A binder for this site on a bacterial PIN domain-containing protein must cover a largely helical patch of nonpolar side chains while accommodating the arginines and lysine around it. The starting design is a helical minibinder of 83 residues. All structures and binding effects here are inferred by computation, and none is measured.

Target sequence: MSGGVVLDAGAFIALERRSEKMAVLARRFARSKTPLVTSAGVVAQVWRSGGRRQVPVAFLLARTEVIDLSAQVARTLGLMLAASGASDAIDAHVALLARERGWPVLTSDPADLHAIDATLTVERI

Starting binder: EEELSLSDKIIYFRLLFEDGERVAEKFFKLQDVLEEDKEEFRAIKEAYVRLRESGLSEEDFDSAADALALRFFSVLERDEERR

Predicted structure:
């Protein structure tokens, strides 16, 4: 059984903006039934009006498990930010999801994730 | 307004229905489609299922599936305009 992928906001935005690389990846994930996970915080960053303009985003979200940012998880994220010196709690949640699963993160900005956890496997889009 | 190309519409339509009803249901909830339009979306899905089972040539299947994809997006546009 192959592992899954954790999606950062950049993955959804790239698909929305018609990135060919991201379109190929999204189709491949759908065909192979690759497990996809993201933070509820990422949804807040990328969801706007829905509709025709966000059909690609809605398609990808429909195939993605959205993980809540609970109060307990939030405390863990705070510790991660303190330890790393980073400031973006949603980046920390994405990093935590990837760490917990041993999965790569698909992101537009690998440096932001590596600032939180340099051991993560990151795929740039 | 940004619009999907014809080829993108066809691709998203087919991928949406390849995995069965659960993915399509999540998509419709995210898009907040109107209850009155859900029956038309169901009819399109049922037509697509019958088409896959039809035994048509690849060319005839692709042509009919493309027409269903265009119908799907036409309904989605109409639904959005009424909200």
């Amino acid at each position: 059984m192959s592992g899954g992928v954790v999606l950062d906001a950049g993955a959804f935005i790239a698909l929305e903006r018609r990135s060919e690389k991201m379109a190929v990846l999204a189709r491949r994930f759908a065909r192979s039934k690759t497990p996809l996970v993201t933070s509820a915080g990422v949804v807040a960053q990328v969801w706007r009006s829905g509709g025709r303009r966000q059909v690609p985003v809605a398609f990808l979200l429909a195939r993605t498990e959205v993980i809540d940012l609970s109060a307990q998880v939030a405390r863990t994220l705070g510790l991660m930010l303190a330890a790393s010196g980073a400031s973006d709690a949603i980046d920390a949640h994405v990093a935590l999801l990837a760490r917990e699963r041993g999965w790569p993160v698909l992101t537009s900005d690998p440096a932001d994730l590596h600032a939180i956890d340099a051991t993560l496997t990151v795929e740039r889009i | 307004e940004e619009e999907l190309s014809l080829s993108d519409k066809i691709i998203y339509f087919r991928l949406l229905f390849e995995d069965g009803e659960r993915v399509a249901e999540k998509f419709f909830k995210l898009q907040d489609v109107l209850e009155e339009d859900k029956e038309e979306f169901r009819a399109i899905k049922e037509a697509y299922v019958r088409l896959r089972e039809s035994g048509l040539s690849e060319e005839d299947f692709d042509s009919a599936a493309d027409a269903l994809a265009l119908r799907f997006f036409s309904v989605l546009e109409r639904d959005e305009e009424r909200r």

Residues belong to the binder unless labelled as the target's. Each variant is built on the running best, initially the starting design, and compared with it.

The E1W+L4D+D19W+K26I variant is predicted to bind far less well. It yields no reliable complex, so any explanation is tentative. L4D puts a charge where leucine lay against target V55, and D19W removes the carboxylate that paired with target K33 and R63.

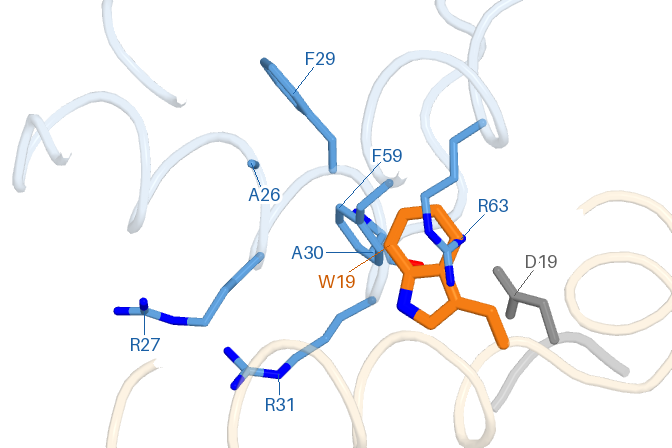
D19W, laid onto the earlier design's pose near target A30, F59 and R63, with the old side chain gray, the new one orange and target residues blue. Here and below, any dashes link polar atoms that lie close in one sampled model; some don't hold up in repeat predictions, and the text doesn't count them.

With E1S+S5T+I11V+Q31M, the complex is expected to form more readily, and this becomes the running best. In helix 2, M31 gives up glutamine's hydrogen bond to the target G51 backbone but touches target V55 as well as G51 and A58. A flexible nonpolar chain plausibly suits that surface, although the other mutations may contribute.

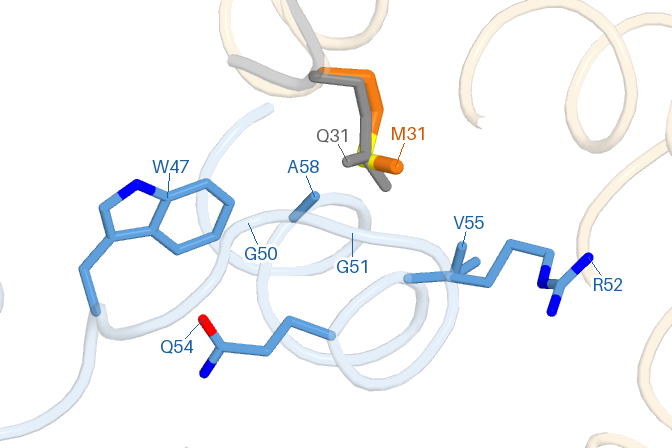
Q31M with target G51, V55 and A58.

Calculations indicate that E2A+L15Y+F27L strongly disfavors binding. In helix 1, Y15 hydrogen-bonds to target R31 but leaves target F59, while the smaller L27 in helix 2 loses target V55. A2 also forfeits a salt bridge to target R53.

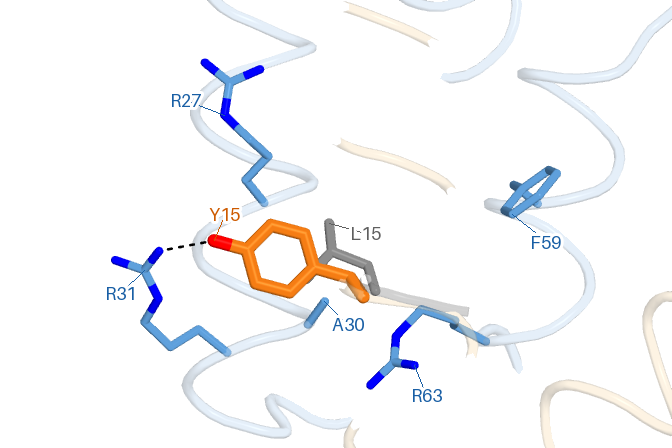
L15Y with target R27, A30, R31 and F59.

The Y12F+L30F+E77L variant is about equal to the running best in predicted binding and is not retained. F12 still meets target P56 and F59, suggesting that the hydroxyl is dispensable. F30 trades target A58 and A62 for W47, and L77 stays against target R52 without the salt bridge.

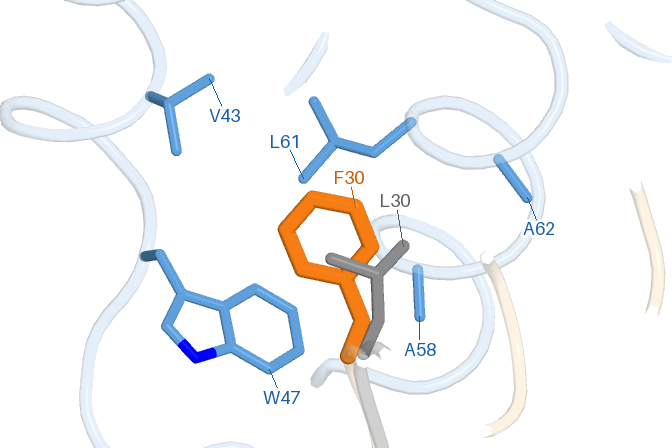
L30F with target W47, A58, L61 and A62.

If the binder undergoes F27I+L30E, the complex is expected to form much less readily. No dependable pose emerges. The mutations remove a ring that spanned target V55, A58 and F59 and place a carboxylate by target A58, L61 and A62, where burying a charge is probably costly.

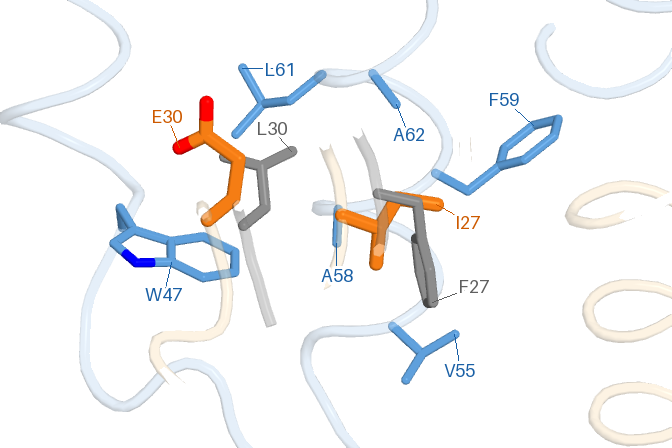
F27I+L30E with target V55, A58, F59, L61 and A62.

Calculations indicate that D8E+I10S+E80L favors binding, and it becomes the running best. E8 preserves the salt bridge to target R18, and position 10 makes no lasting contact. In helix 4, L80 rests against target R52 without glutamate's polar bonds. L16 and F73 now reach target F59, so better nonpolar contact may outweigh that loss.

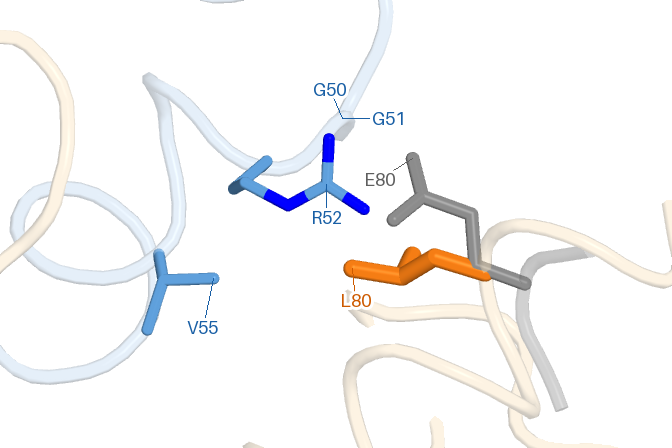
E80L with target G51, R52 and V55.

Predicted binding of the E2Q+F72I+E77L variant is markedly inferior. Q2 still only grazes target R18 and R53, I72 loses a light touch on target F59, and L77 settles against target R52. R14 also approaches the like-charged target R27, but these small shifts explain the size of the drop poorly.

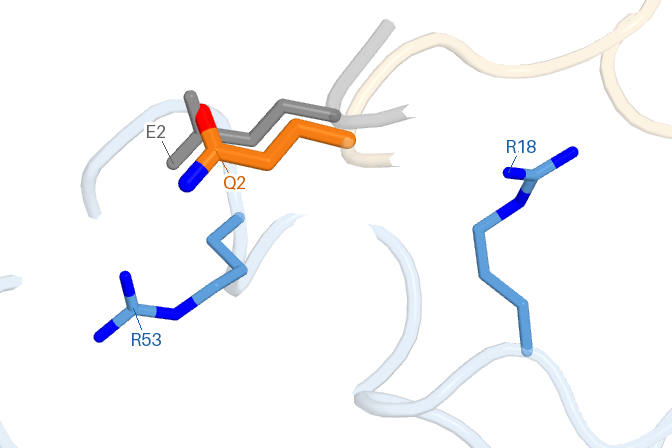
E2Q with target R18 and R53.

With E2M+L16V+F27I+E81S, the modelled complex forms far less readily. V16 keeps target F59, but I27 loses target V55 and A58 while gaining A62, and S81 cannot sustain the salt bridge to target R52. The branched isoleucine may cover this surface less well than a flat ring.

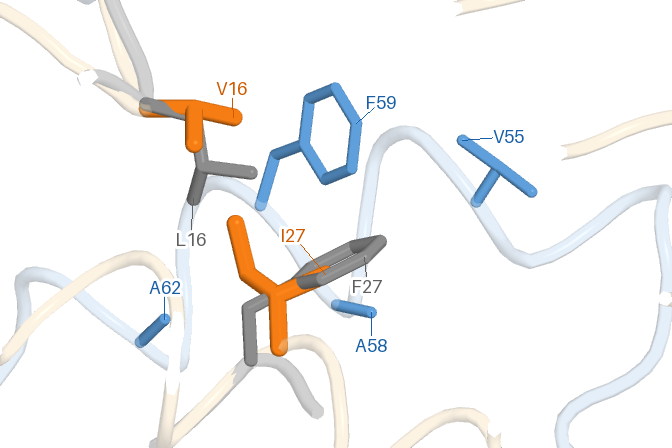
F27I+L16V with target V55, A58, F59 and A62.

Calculations indicate that E3Y+E8D+V23A disfavors binding. Y3 exchanges a backbone hydrogen bond to target R18 for contact with target R52 and V55, and D8 pairs with target R27 instead of R18. The shortened A23 loses target R63 and only brushes A62. Loosening at both edges of the site may account for the result.

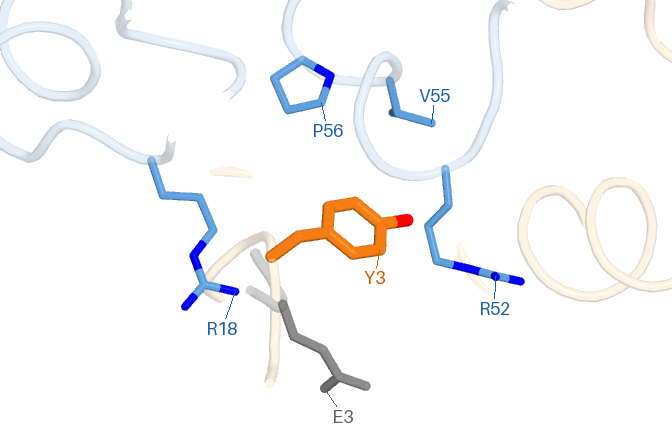
E3Y with target R18, R52, V55 and P56, the old binder laid onto the new pose.

The E8L+L30V+F72I+L80F variant is far inferior in predicted binding. Without a trustworthy pose, the cause is unresolved. Candidates include the removal of the charge that paired with target R18, a valine too short to fill the space by target L61, and the loss of the ring at 72.

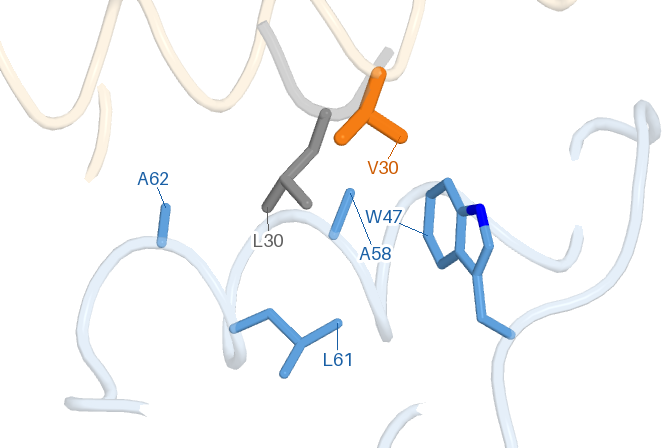
L30V with target W47, A58, L61 and A62.

If the binder undergoes Y12F+L15F+M31F, the complex is expected to form less readily. F12 keeps its partners, F15 moves from target R27 to A30, F59 and R63, and F31 adds target W47 and G50. Meanwhile F27 loses target V55 and L30 loses target A62, so the added bulk may displace existing contacts.

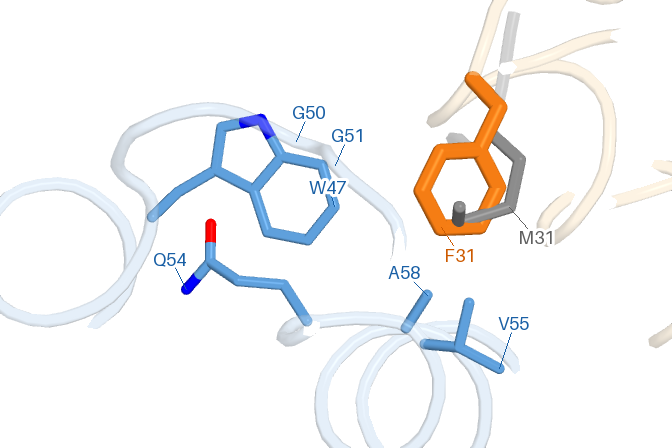
M31F with target W47, G50, V55 and A58.

Calculations indicate that K26D+F72Y+F73W strongly disfavors binding. D26 stays by target A62 but loses lysine's hydrogen bond to the target T64 backbone. Y72 and W73 both leave target F59, the latter for V55, which may weaken the hold of helix 4.

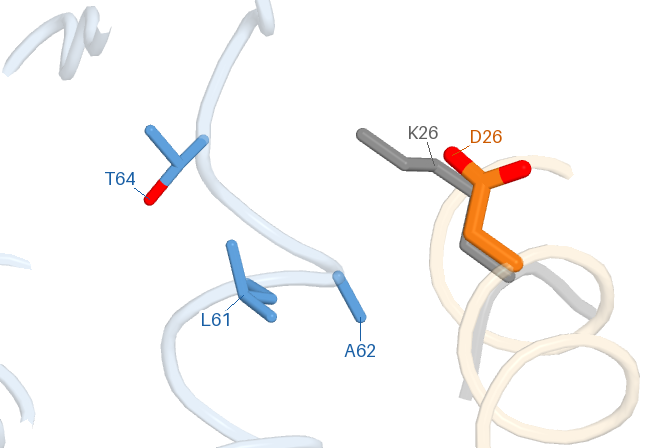
K26D with target L61, A62 and T64.

The E2H+L80V variant is essentially indistinguishable in predicted binding, and the running best stands. H2 gains a hydrogen bond to target R53 and V80 touches target G51 as well as R52, while L4 loses target R18. These peripheral changes may offset one another.

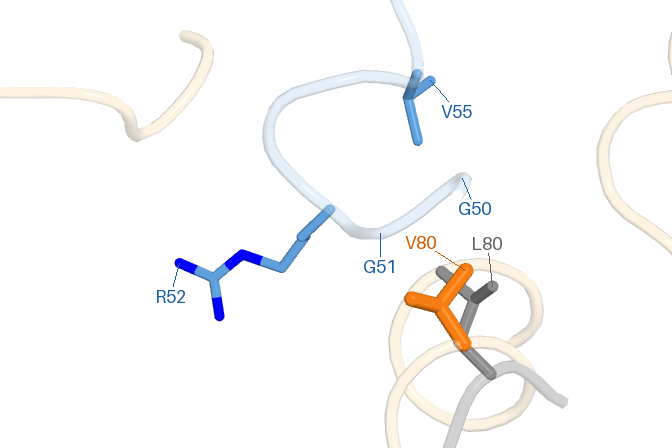
L80V with target G51 and R52.

With S1D+L30Y, the complex is expected to form about as readily, and neither mutation is kept. D1 loses serine's backbone hydrogen bond to target R18. Y30 lies against target W47 and L61, as F30 does, suggesting room for a ring here without an evident benefit.

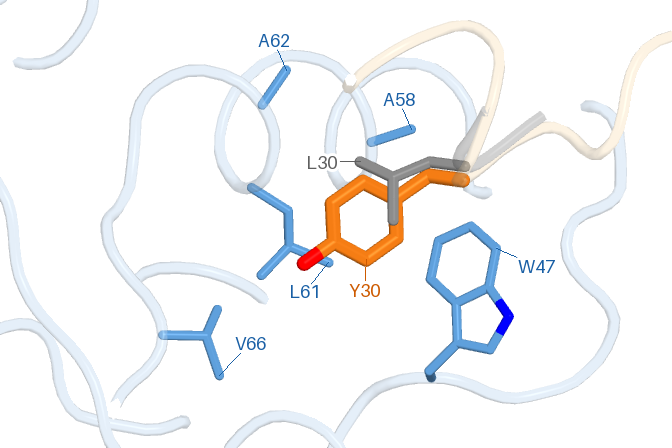
L30Y with target W47, A58, L61 and A62.

Calculations indicate that D19Y+F27H+F73L heavily disfavors binding. No reliable pose is obtained. The variant removes the acid facing target K33 and R63 and alters both F27 and F73, which contacted target F59. A polar histidine is plausibly ill suited to that nonpolar surface.

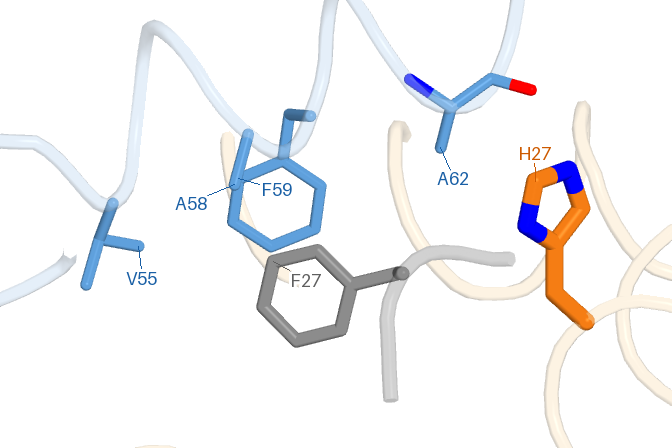
F27H, laid onto the earlier design's pose, with target V55, A58, F59 and A62.

The Y12H+E18S variant is superior in predicted binding and becomes the running best. H12 keeps target F59 but loses P56, and S18 lies lightly against target K33 and R63 instead of R31. V11 gains target R27 and L15 gains target R31. Smaller side chains may let helix 1 settle differently, but the contacts give no clear explanation.

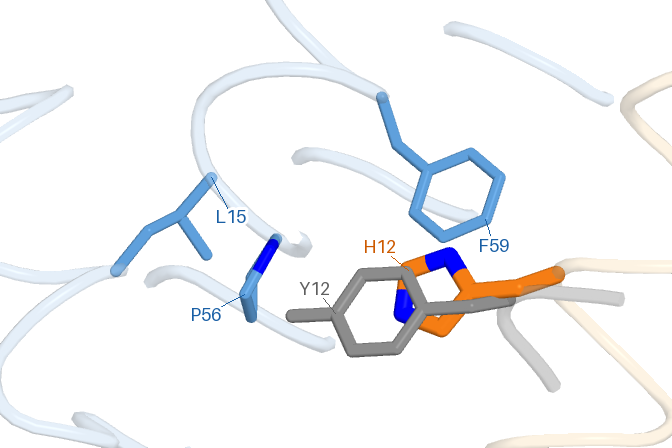
Y12H with target L15, P56 and F59.

If the binder undergoes E2Y+L4K+F72V, the complex is expected to form much less readily. Its pose is too uncertain to interpret. K4 may bring a positive charge near target R18, whose hydrogen bond to the backbone at position 2 could also suffer, and V72 removes the ring beside target F59.

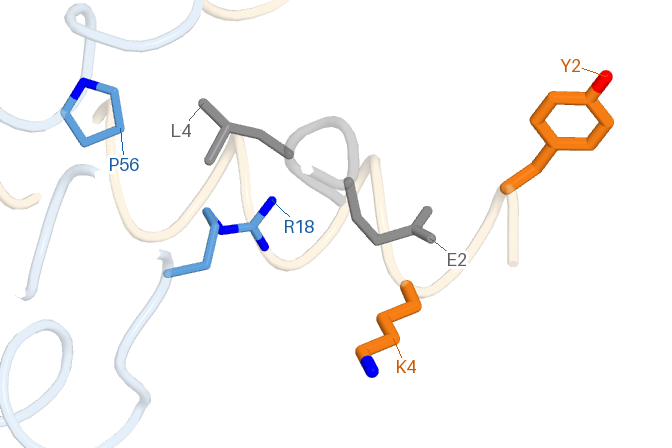
E2Y+L4K, laid onto the earlier design's pose, with target R18 and P56.

Calculations indicate that L4P+H12L+V75I favors binding, and it becomes the running best. L12 contacts target L15, P56 and F59, where histidine met only F59, and the binder's own L15 gains target L60 and R63. P4 only skims target R18 and I75 stays off the interface. A closer nonpolar fit along helix 1 is the likeliest explanation, though no mutation is isolated.

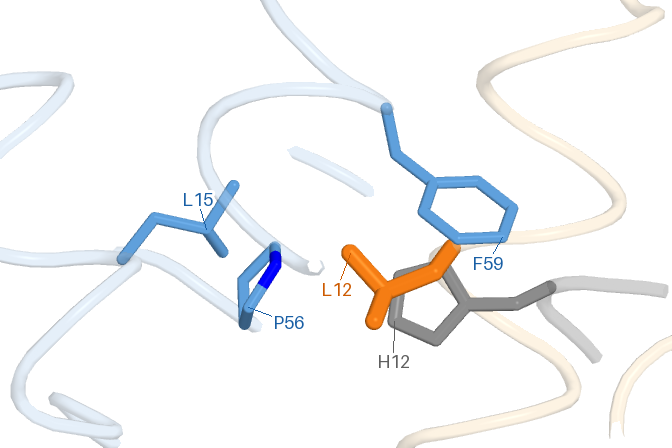
H12L with target L15, P56 and F59.

This variant is the overall best. It carries E1S+L4P+S5T+D8E+I10S+I11V+Y12L+E18S+Q31M+V75I+E80L, has a confidently modelled interface, and is predicted to bind far better than the starting design.

Final binder: SEEPTLSEKSVLFRLLFSDGERVAEKFFKLMDVLEEDKEEFRAIKEAYVRLRESGLSEEDFDSAADALALRFFSILERDLERR

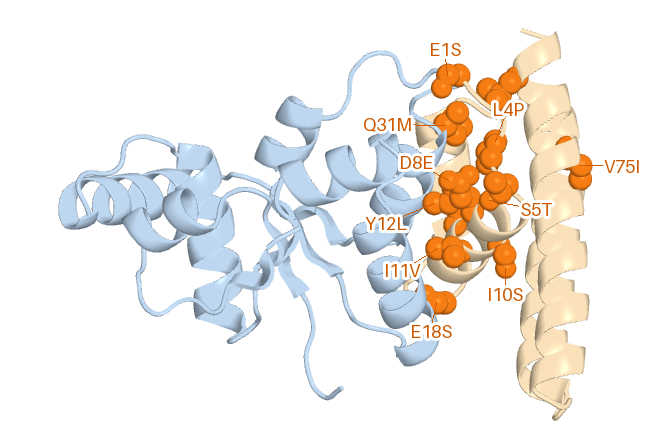
The final complex, with the target pale blue, the binder pale orange and side chains that differ from the start as orange spheres.

The predictions favor a nonpolar core around target F59, supplied by L12, L16, F27, F72 and F73, with L15 against target A30, L60 and R63. L30 covers target W47, A58, L61 and A62, and M31 covers target V55 and A58. Position 30 appears to accept leucine or an aromatic ring, whereas variants with valine or glutamate there fare poorly. At the rim, the predictions favor E8 paired with target R18, the small polar S18 and D19 by target R63, and an aliphatic residue at 80 against target R52, which also pairs with E77.

The changes to avoid are replacing F27, F72 or F73, placing rings at 15 or 19, shortening K26 and introducing charge at 4. Every variant with such a change is predicted to bind less well, but each carries other mutations too, so these preferences remain inferences.